# Fitting an antibody to the helices of hemerythrin

How do you grip a helical surface that is mostly charge? Our site on bacterial hemerythrin mixed lysines and acidic residues with a few exposed aliphatic and aromatic side chains. Any partner had to pair with those charges, or pay for stripping away their water, while covering the nonpolar patches.

The target was: MKTEFFPWKEEYSVKVKEIDDQHKVLIKLLNKLYDAFMKKEHSTIIGDIIQELTDYASYHFGTEEKYFKRFNYKESEKHLSEHKIFTEKVNEFKKEYEKNKSALTFTIINFLRDWLKNHILISDKKYSDFFAQNGIK

The starting antibody Fv was: VH: QVQLVQSGAEVKKPGSSVKVSCKASGYDIELSQVHWVRQAPGQGLEWIGWIHLLIDKIEYNEKFKGKATITADESTNTAYMELSSLRSEDTAVYYCARAYSHLTLRYWGQGTLVTVSS VL: DIQMTQSPSTLSASVGDRVTITCRSSQSLLFDGGNNYLEWYQQKPGKAPKLLIYKASNLQSGVPARFSGSGSGTEFTLTISSLQPDDFATYYCFQALNGLGTFGQGTKVEVK

The two are predicted to dock like this:
Amino acid sequence: MKTEFFPWKEEYSVKVKEIDDQHKVLIKLLNKLYDAFMKKEHSTIIGDIIQELTDYASYHFGTEEKYFKRFNYKESEKHLSEHKIFTEKVNEFKKEYEKNKSALTFTIINFLRDWLKNHILISDKKYSDFFAQNGIK
Amino acid sequence: QVQLVQSGAEVKKPGSSVKVSCKASGYDIELSQVHWVRQAPGQGLEWIGWIHLLIDKIEYNEKFKGKATITADESTNTAYMELSSLRSEDTAVYYCARAYSHLTLRYWGQGTLVTVSS
Amino acid sequence: DIQMTQSPSTLSASVGDRVTITCRSSQSLLFDGGNNYLEWYQQKPGKAPKLLIYKASNLQSGVPARFSGSGSGTEFTLTISSLQPDDFATYYCFQALNGLGTFGQGTKVEVK
């Protein structure tokens, strides 16, 4: 019976469809990376998934930062700091993988899952009422 | 290896409809947008719309709303585009393309020529 | 709606020439603090388009280094530093940042 490494749960919703959709895409990409690792897929396949995860994370953070700026969200500096830390870590991982195709480990995958889960449940949740009150849905 | 294979050329009469298929291999079709693009003879590329199965979202160029219907079937890993009420102006090559991220059309089908003539 | 305007529509050139093609968008394509969501595609007659440049300046894998992209905001340039016989083709800029895709009208690069 197949169990996702990081299943979507309704408690992850920030009650903004655009953001929830993007969180679902990020979660699915992480699950795909995990599945490719467990199946020992070819390095070009794993590299493509890492690239897509990196590009989509940048796009998603841009969407949130656009709304933070538009509505002067006061927790924005702390939130942006978390985005920067994640982006830097994923870029380090991508560079390491390109240099040494055997660099992917369970430790890195678990870090990405735990970071994303905690970011959604703690940091992103803080803005959910604020975005909804400003008509973001 | 990611690949998009489209259905073969079609010759249609005005007023009929056509459904073009785009079968993906090497990736799950639900993971990103599948775009449809047309090119009339001697003309440039024209964007029709996209579908993203994972988030259950479809967008259309306003010009093609009511003309084109984009669908996909996860179980067969195939996207479709149906054109209704065909006119001679609908004669074109129709491409599918997969976004590798939100916006990058990295993989393209070979194109399907649809000819609309009496 | 974001409109995309390419220039020139047609460009005559010889092998070895430096070629530049411009694309202007009606709205800024700069989005996530540094990325411009503008793509360049090459198309030869009878063939599907091929990705050359993504996010305005990133060279797609397998594309020769003589191709480069530059620009930011609303103005972008595709440059071929030394035109080769394989480069006679039509070039398109594209954006879908607002969820609605738009191609430029195309620039045909042909033999002088």
């Amino acid at each position: 019976m197949k169990t996702e490494f990081f299943p979507w749960k309704e408690e992850y919703s920030v009650k903004v469809k655009e953001i929830d959709d993007q969180h679902k895409v990020l979660i699915k990409l992480l699950n795909k990376l995990y599945d490719a690792f467990m199946k020992k897929e070819h390095s070009t396949i794993i590299g493509d998934i890492i690239q897509e995860l990196t590009d989509y994370a940048s796009y998603h953070f841009g969407t949130e930062e656009k709304y933070f700026k538009r509505f002067n969200y006061k927790e924005s500096e702390k939130h942006l700091s978390e985005h920067k830390i994640f982006t830097e870590k994923v870029n380090e991982f991508k560079k390491e993988y390109e240099k040494n195709k055997s660099a992917l480990t369970f430790t890195i995958i678990n870090f990405l899952r735990d970071w994303l889960k905690n970011h959604i449940l703690i940091s992103d949740k803080k803005y959910s009422d604020f975005f909804a009150q400003n008509g973001i849905k | 290896q990611v690949q998009l294979v489209q259905s073969g050329a079609e010759v249609k009469k005005p007023g009929s409809s056509v459904k073009v298929s785009c079968k993906a291999s090497g990736y799950d079709i639900e993971l990103s947008q599948v775009h449809w693009v047309r090119q009339a003879p001697g003309q440039g590329l024209e964007w029709i719309g996209w579908i993203h199965l994972l988030i259950d979202k479809i967008e259309y160029n306003e010009k093609f709303k009511g003309k084109a219907t984009i669908t996909a079937d996860e179980s067969t890993n195939t996207a479709y585009m149906e054109l209704s009420s065909l006119r001679s102006e609908d004669t074109a090559v129709y491409y599918c393309a997969r976004a590798y991220s939100h916006l990058t059309l990295r993989y393209w089908g070979q194109g399907t020529l649809v000819t609309v003539s009496s | 709606d974001i409109q995309m305007t390419q220039s020139p529509s047609t460009l005559s050139a010889s092998v070895g020439d430096r070629v530049t093609i411009t694309c202007r968008s009606s709205q800024s394509l700069l989005f996530d603090g540094g990325n411009n969501y503008l793509e360049w595609y090459q198309q030869k007659p009878g063939k599907a388009p091929k990705l050359l440049i993504y996010k305005a300046s990133n060279l797609q894998s397998g594309v020769p280094a003589r191709f480069s992209g530059s620009g930011s905001g609303t103005e972008f340039t595709l440059t071929i530093s030394s035109l080769q016989p394989d480069d006679f083709a039509t070039y398109y800029c594209f954006q879908a940042l607002n969820g609605l895709g738009t191609f430029g009208q195309g620039t045909k690069v042909e033999v002088k």

Numbering ran sequentially along each chain rather than following an antibody scheme. Every structure and outcome here was computed, and none was measured at the bench. Each candidate was built on, and compared with, the best design so far, the incumbent.

## 1. Light-chain F31L

We began in CDR-L1, where light-chain F31 lay against target Y59, G62 and T63. Leucine here was strongly disfavored by the calculation. It kept Y59 and G62 but lost T63, and neighboring light-chain D32 moved from target S58 to E65. The smaller side chain probably covered the patch less well.

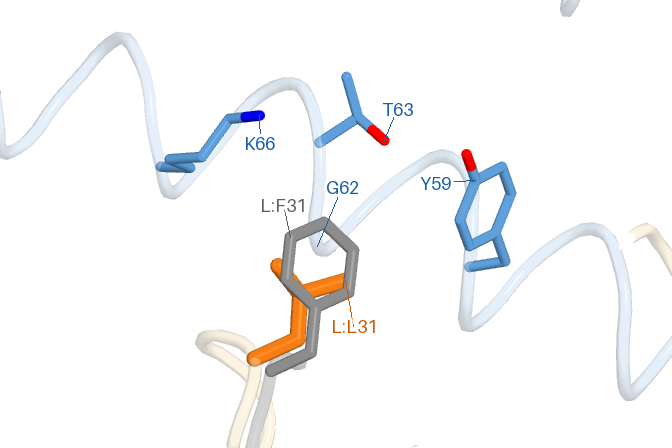
Light-chain F31L beside target Y59, G62 and T63, with the old side chain gray, the new one orange and target residues blue. Only one of the repeated predictions is pictured each time, with dashes for its possible hydrogen bonds; some don't hold up in repeat predictions, and the text doesn't count them.

## 2. Light-chain F31M

Next, methionine replaced the same ring on that three-residue patch. This was predicted to weaken binding, though less severely. Methionine reached target G62 and T63 but missed Y59, suggesting that flexibility could not fully substitute for a flat face.

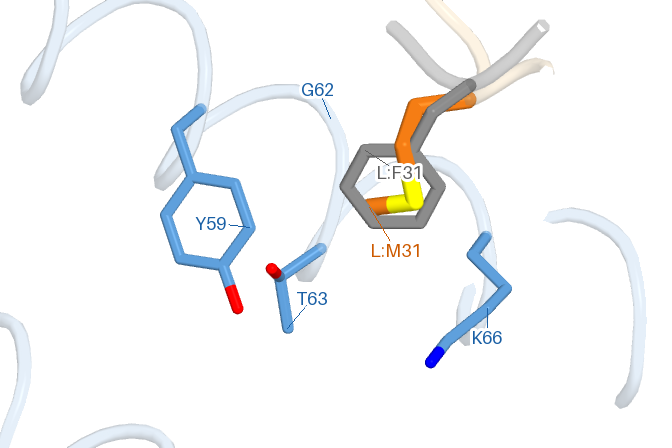
Light-chain F31M with target Y59, G62 and T63.

## 3. Heavy-chain R106Y + light-chain F31D

This candidate exchanged the CDR-H3 arginine that paired with target D48, along with the phenylalanine over target Y59. Predicted binding fell sharply, and the antibody could not be placed reliably. Removing a salt bridge or putting charge on a packing surface could each have been responsible.

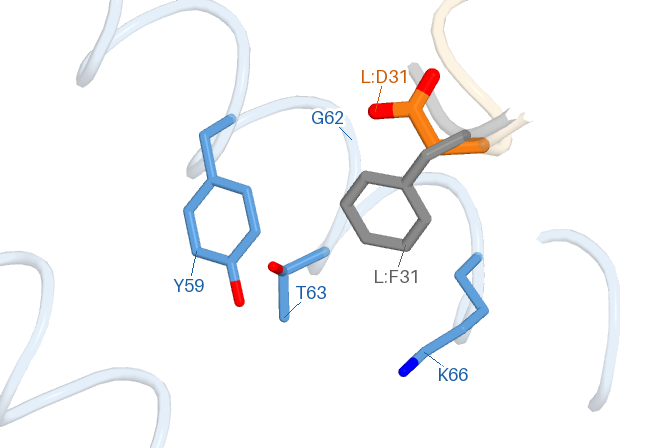
Light-chain F31D laid onto the incumbent's pose, near target Y59, G62 and T63.

## 4. Heavy-chain L31Q + L54W

Both leucines touched target K28; L31, in CDR-H1, also reached K32, and L54, in CDR-H2, reached V25. The calculation was indifferent, so the incumbent stayed. Tryptophan kept its predecessor's partners, glutamine held only K32, and heavy-chain E30 lost its salt bridge to K28. The extra bulk apparently found nothing new.

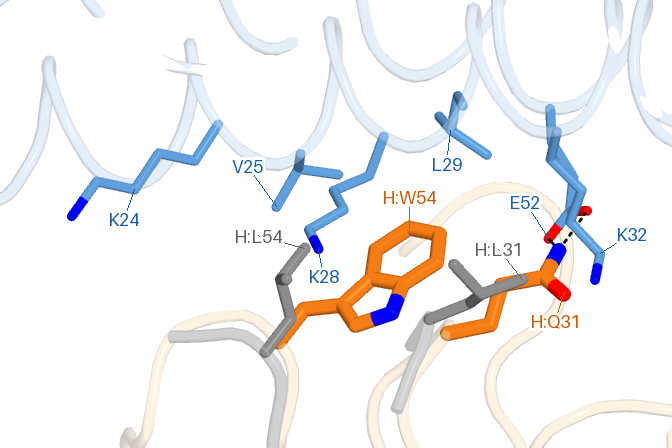
Heavy-chain L31Q + L54W among target V25, K28 and K32.

## 5. Heavy-chain L54W + Y107Q

Tryptophan again replaced the leucine on target V25 and K28, while glutamine replaced a CDR-H3 tyrosine that grazed target D48. The pair was disfavored. W54 left V25 and hydrogen-bonded to the target K24 backbone, while Q107 made no lasting contact. Heavy-chain K57 even gained a salt bridge to target D21, so the contacts offered no clear explanation.

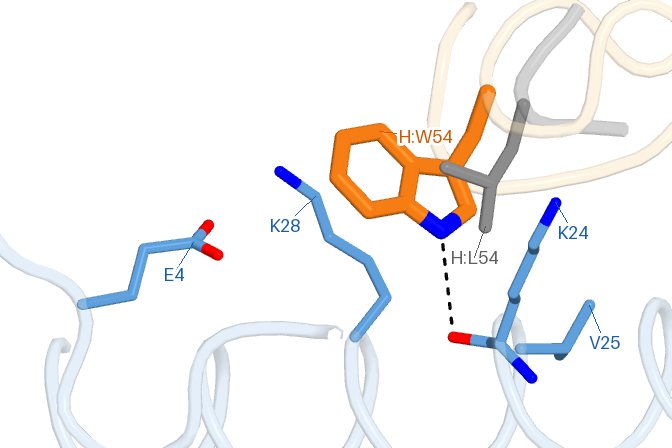
Heavy-chain L54W near target K24, V25 and K28.

## 6. Light-chain Y37A + K55R

Y37 packed on target Y59, and K55, in CDR-L2, paired with target D55. Together the mutations were predicted to weaken binding. Arginine preserved the salt bridge and added a hydrogen bond to target S58, but alanine fell short of Y59. Lost aromatic packing was the likelier cause, though it was not isolated.

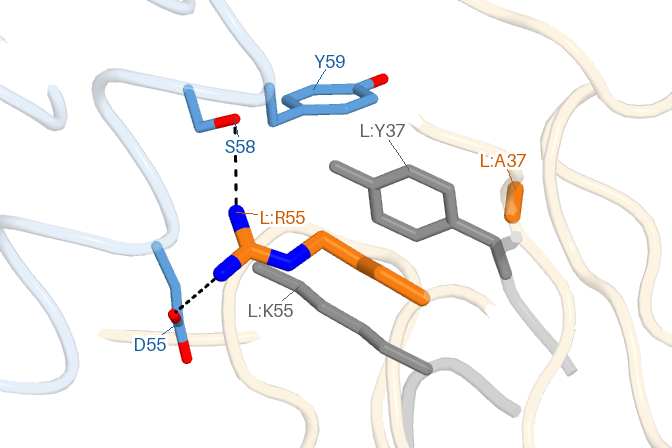
Light-chain Y37A + K55R facing target D55, S58 and Y59.

## 7. Heavy-chain R106N

Here only the arginine bridging to target D48 changed. The calculation disfavored it. Asparagine, shorter and neutral, found no steady partner, and heavy-chain E30 also released target K28. Reach and positive charge both seemed useful opposite D48.

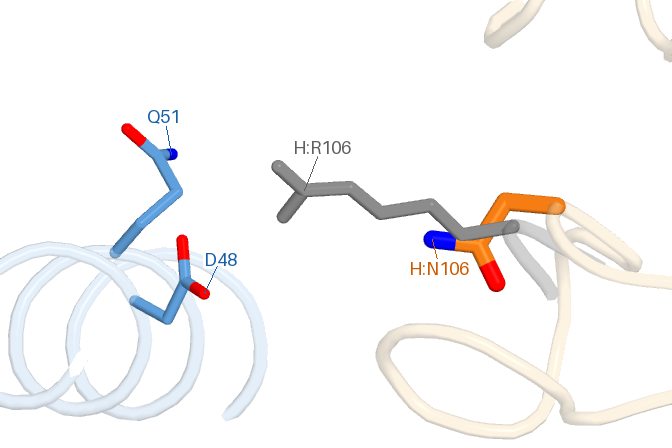
Heavy-chain R106N with target D48 and Q51.

## 8. Light-chain F31I

Isoleucine now took the ring's place over target Y59, G62 and T63. It was heavily disfavored, leaving no trustworthy pose. As with leucine and methionine, hydrophobicity alone seemed insufficient; a flat ring plausibly fitted best over the opening that a glycine leaves on a helix.

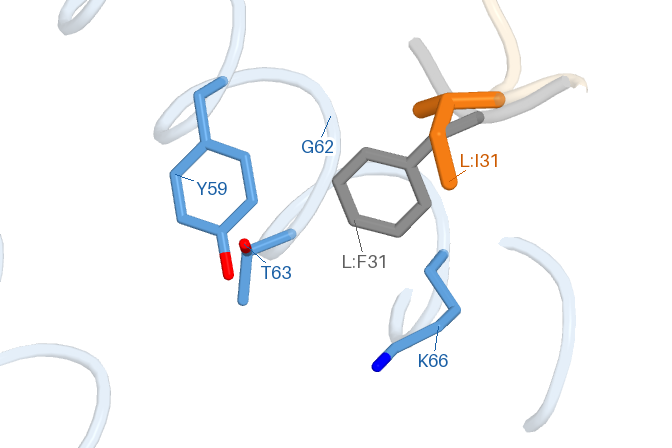
Light-chain F31I overlaid on the incumbent's pose, by target Y59, G62 and T63.

## 9. Heavy-chain A99R + Y107H

These CDR-H3 residues only brushed target E52 and D48, respectively. Predicted binding hardly moved, and the incumbent remained. Neither replacement engaged the target steadily. Heavy-chain Y100 gained contacts with target D55 while shedding some with D48, and light-chain F31 slipped off target Y59; perhaps gains and losses canceled.

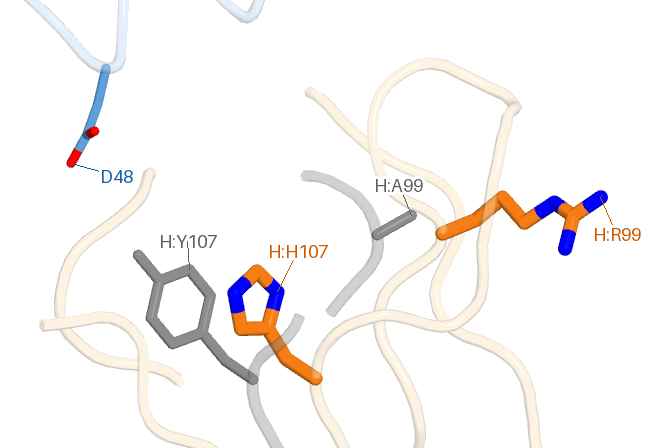
Heavy-chain A99R + Y107H near target D48.

## 10. Heavy-chain E30V

This CDR-H1 glutamate formed a salt bridge with target K28. Valine was predicted to weaken binding. It made no persistent contact, so the lost charge pair was the natural suspect, although candidate 4 had shed that bridge without net cost.

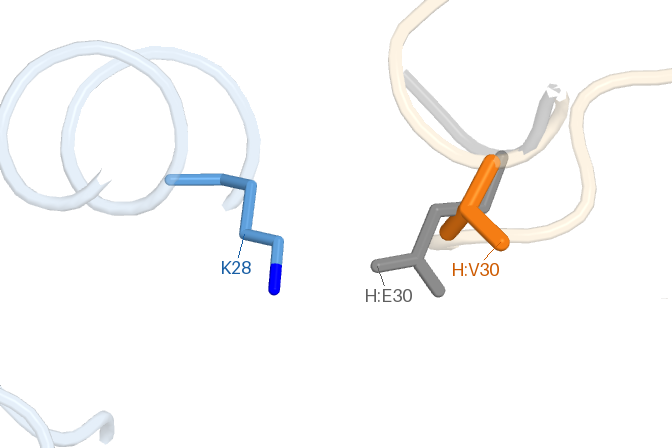
Heavy-chain E30V opposite target K28.

## 11. Light-chain D32S

Back in CDR-L1, D32 packed against target S58 and hydrogen-bonded to it. Serine was favored by the calculation, and this candidate became the incumbent. It settled against target G62, E65 and K66, while the light-chain G33 backbone gained a hydrogen bond to E65. Removing a negative charge near that glutamate probably let the loop approach.

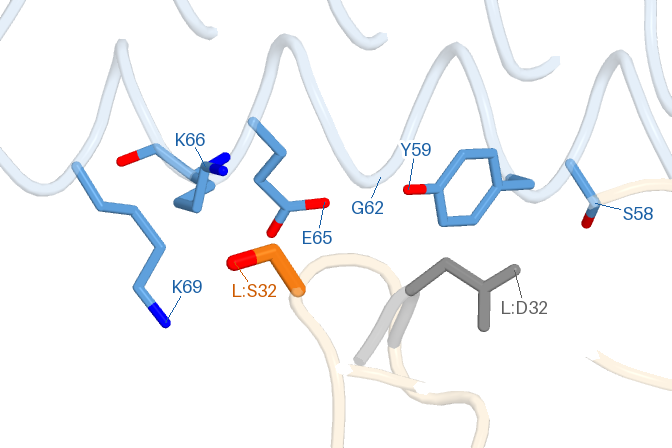
Light-chain D32S with target S58, G62, E65 and K66.

## 12. Heavy-chain E30D + Y100K

E30 paired with target K28, while Y100 hydrogen-bonded to target D48 and packed on Q51 and E52. The combination was disfavored. Aspartate bridged to target K32 and lysine to E52, but the pose shifted, breaking the heavy-chain R98 bridge to E52 and the light-chain G33 bond to E65. The new charge pairs apparently came at the expense of existing interactions.

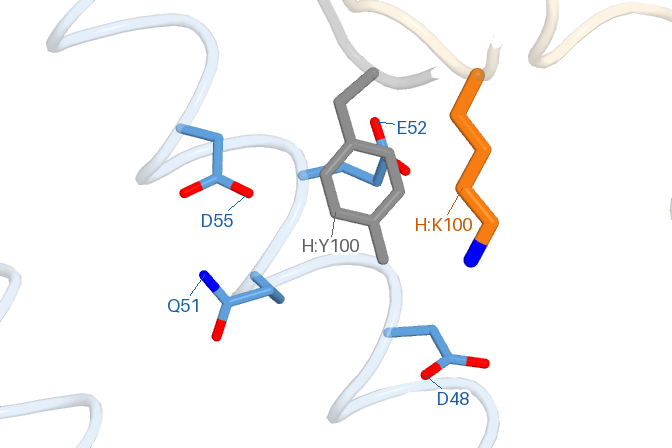
Heavy-chain Y100K among target D48, Q51, E52 and D55.

## 13. Heavy-chain G26H + light-chain Y37N

The CDR-H1 glycine had no regular target partner, whereas the tyrosine rested on target Y59. Binding was predicted to weaken greatly, and no dependable pose emerged. Losing the ring echoed candidate 6, but replacing glycine might also have strained its loop.

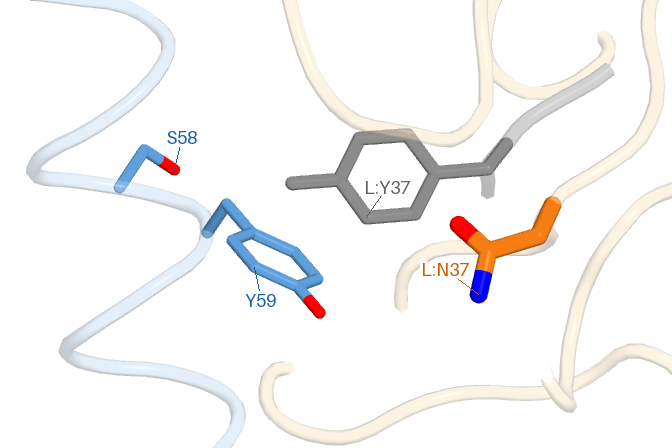
Light-chain Y37N beside target S58 and Y59.

## 14. Heavy-chain S32Y + S101A

S32, in CDR-H1, only skimmed target E52, and S101, in CDR-H3, skimmed target Y56. This pair was predicted to strengthen binding and became the incumbent. Tyrosine packed on target L29 and E52 and hydrogen-bonded to K32 and E52; alanine just grazed E52 and D55. Heavy-chain E30 lost its bridge to target K28, and heavy-chain L31 left K32. A ring with a polar tip plausibly suited this mixed surface, but neither mutation was tested alone.

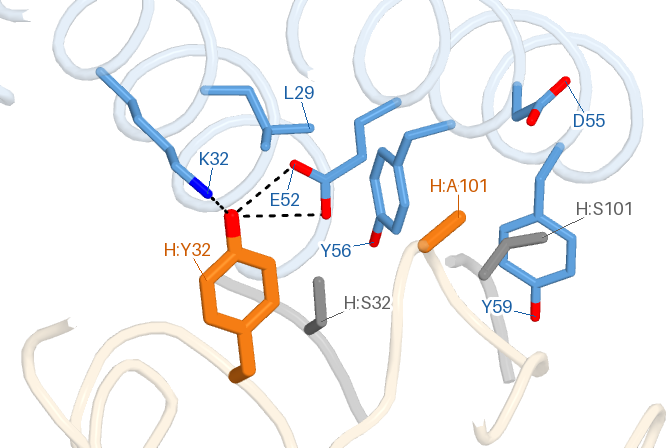
Heavy-chain S32Y + S101A with target L29, K32, E52 and Y56.

## 15. Heavy-chain H102P + light-chain Y54A

The CDR-H3 histidine packed on target Y56 and Y59, and the framework tyrosine lightly touched target Q51 and D55. The calculation showed no real preference, so neither mutation was kept. Proline retained both partners, alanine made no stable contact, and heavy-chain R106 lost its bridge to target D48. Packing at position 102 evidently did not require an aromatic ring.

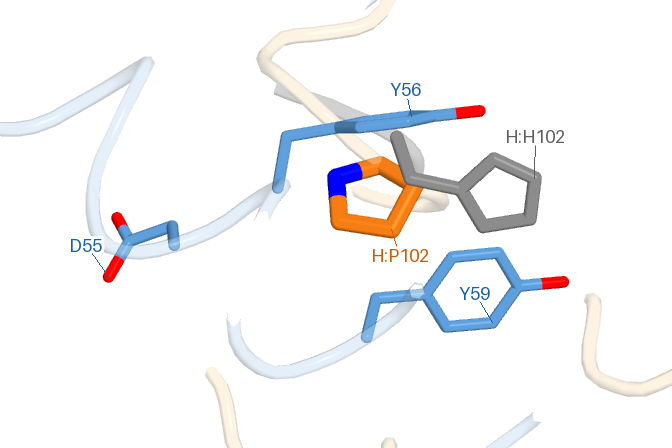
Heavy-chain H102P against target Y56 and Y59.

## 16. Heavy-chain R98D

This CDR-H3 arginine paired with target E52 but also sat near the like-charged target K32. Reversing its charge was disfavored by the calculation. Aspartate engaged neither residue, and heavy-chain Y32 lost its hydrogen bond to E52. The salt bridge was probably worth more than the repulsion cost.

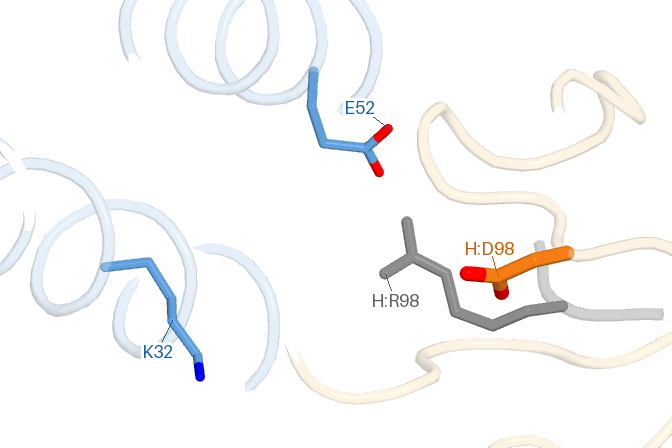
Heavy-chain R98D with target K32 and E52.

## What this target asked for

Candidate 14 was the overall best, carrying light-chain D32S and heavy-chain S32Y + S101A. Its interface was confidently modelled, and it was predicted to bind far better than the start.

Its sequence was: VH: QVQLVQSGAEVKKPGSSVKVSCKASGYDIELYQVHWVRQAPGQGLEWIGWIHLLIDKIEYNEKFKGKATITADESTNTAYMELSSLRSEDTAVYYCARAYAHLTLRYWGQGTLVTVSS VL: DIQMTQSPSTLSASVGDRVTITCRSSQSLLFSGGNNYLEWYQQKPGKAPKLLIYKASNLQSGVPARFSGSGSGTEFTLTISSLQPDDFATYYCFQALNGLGTFGQGTKVEVK

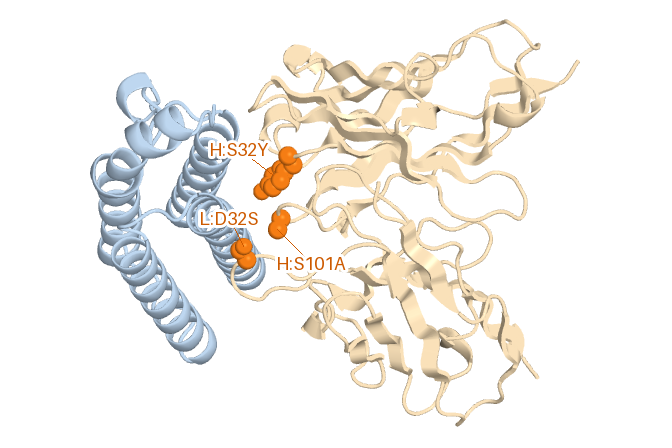
The final complex, with the target pale blue, the binder pale orange and side chains changed from the start as orange spheres.

The predictions favored aromatic cover around target Y59, G62 and T63: phenylalanine at light-chain 31 and, less certainly, tyrosine at light-chain 37. They preferred small, neutral serine at light-chain 32, near target E65. Tyrosine at heavy-chain 32, paired with alanine at 101, suited the surface around target L29, K32 and E52.

The favored design also set long, positive side chains against the target's acids: heavy-chain R98 on E52, heavy-chain R106 on D48 and light-chain K55 on D55. Heavy-chain L31, L54 and I55 packed along the target helix from D21 to K28, with heavy-chain Y100 on E52 and H102 on Y56 and Y59.

The calculations argued against aliphatic substitutes for light-chain F31, against swapping either of those arginines for a short neutral or acidic residue, and against valine at heavy-chain 30. New salt bridges alone did not guarantee better predicted binding.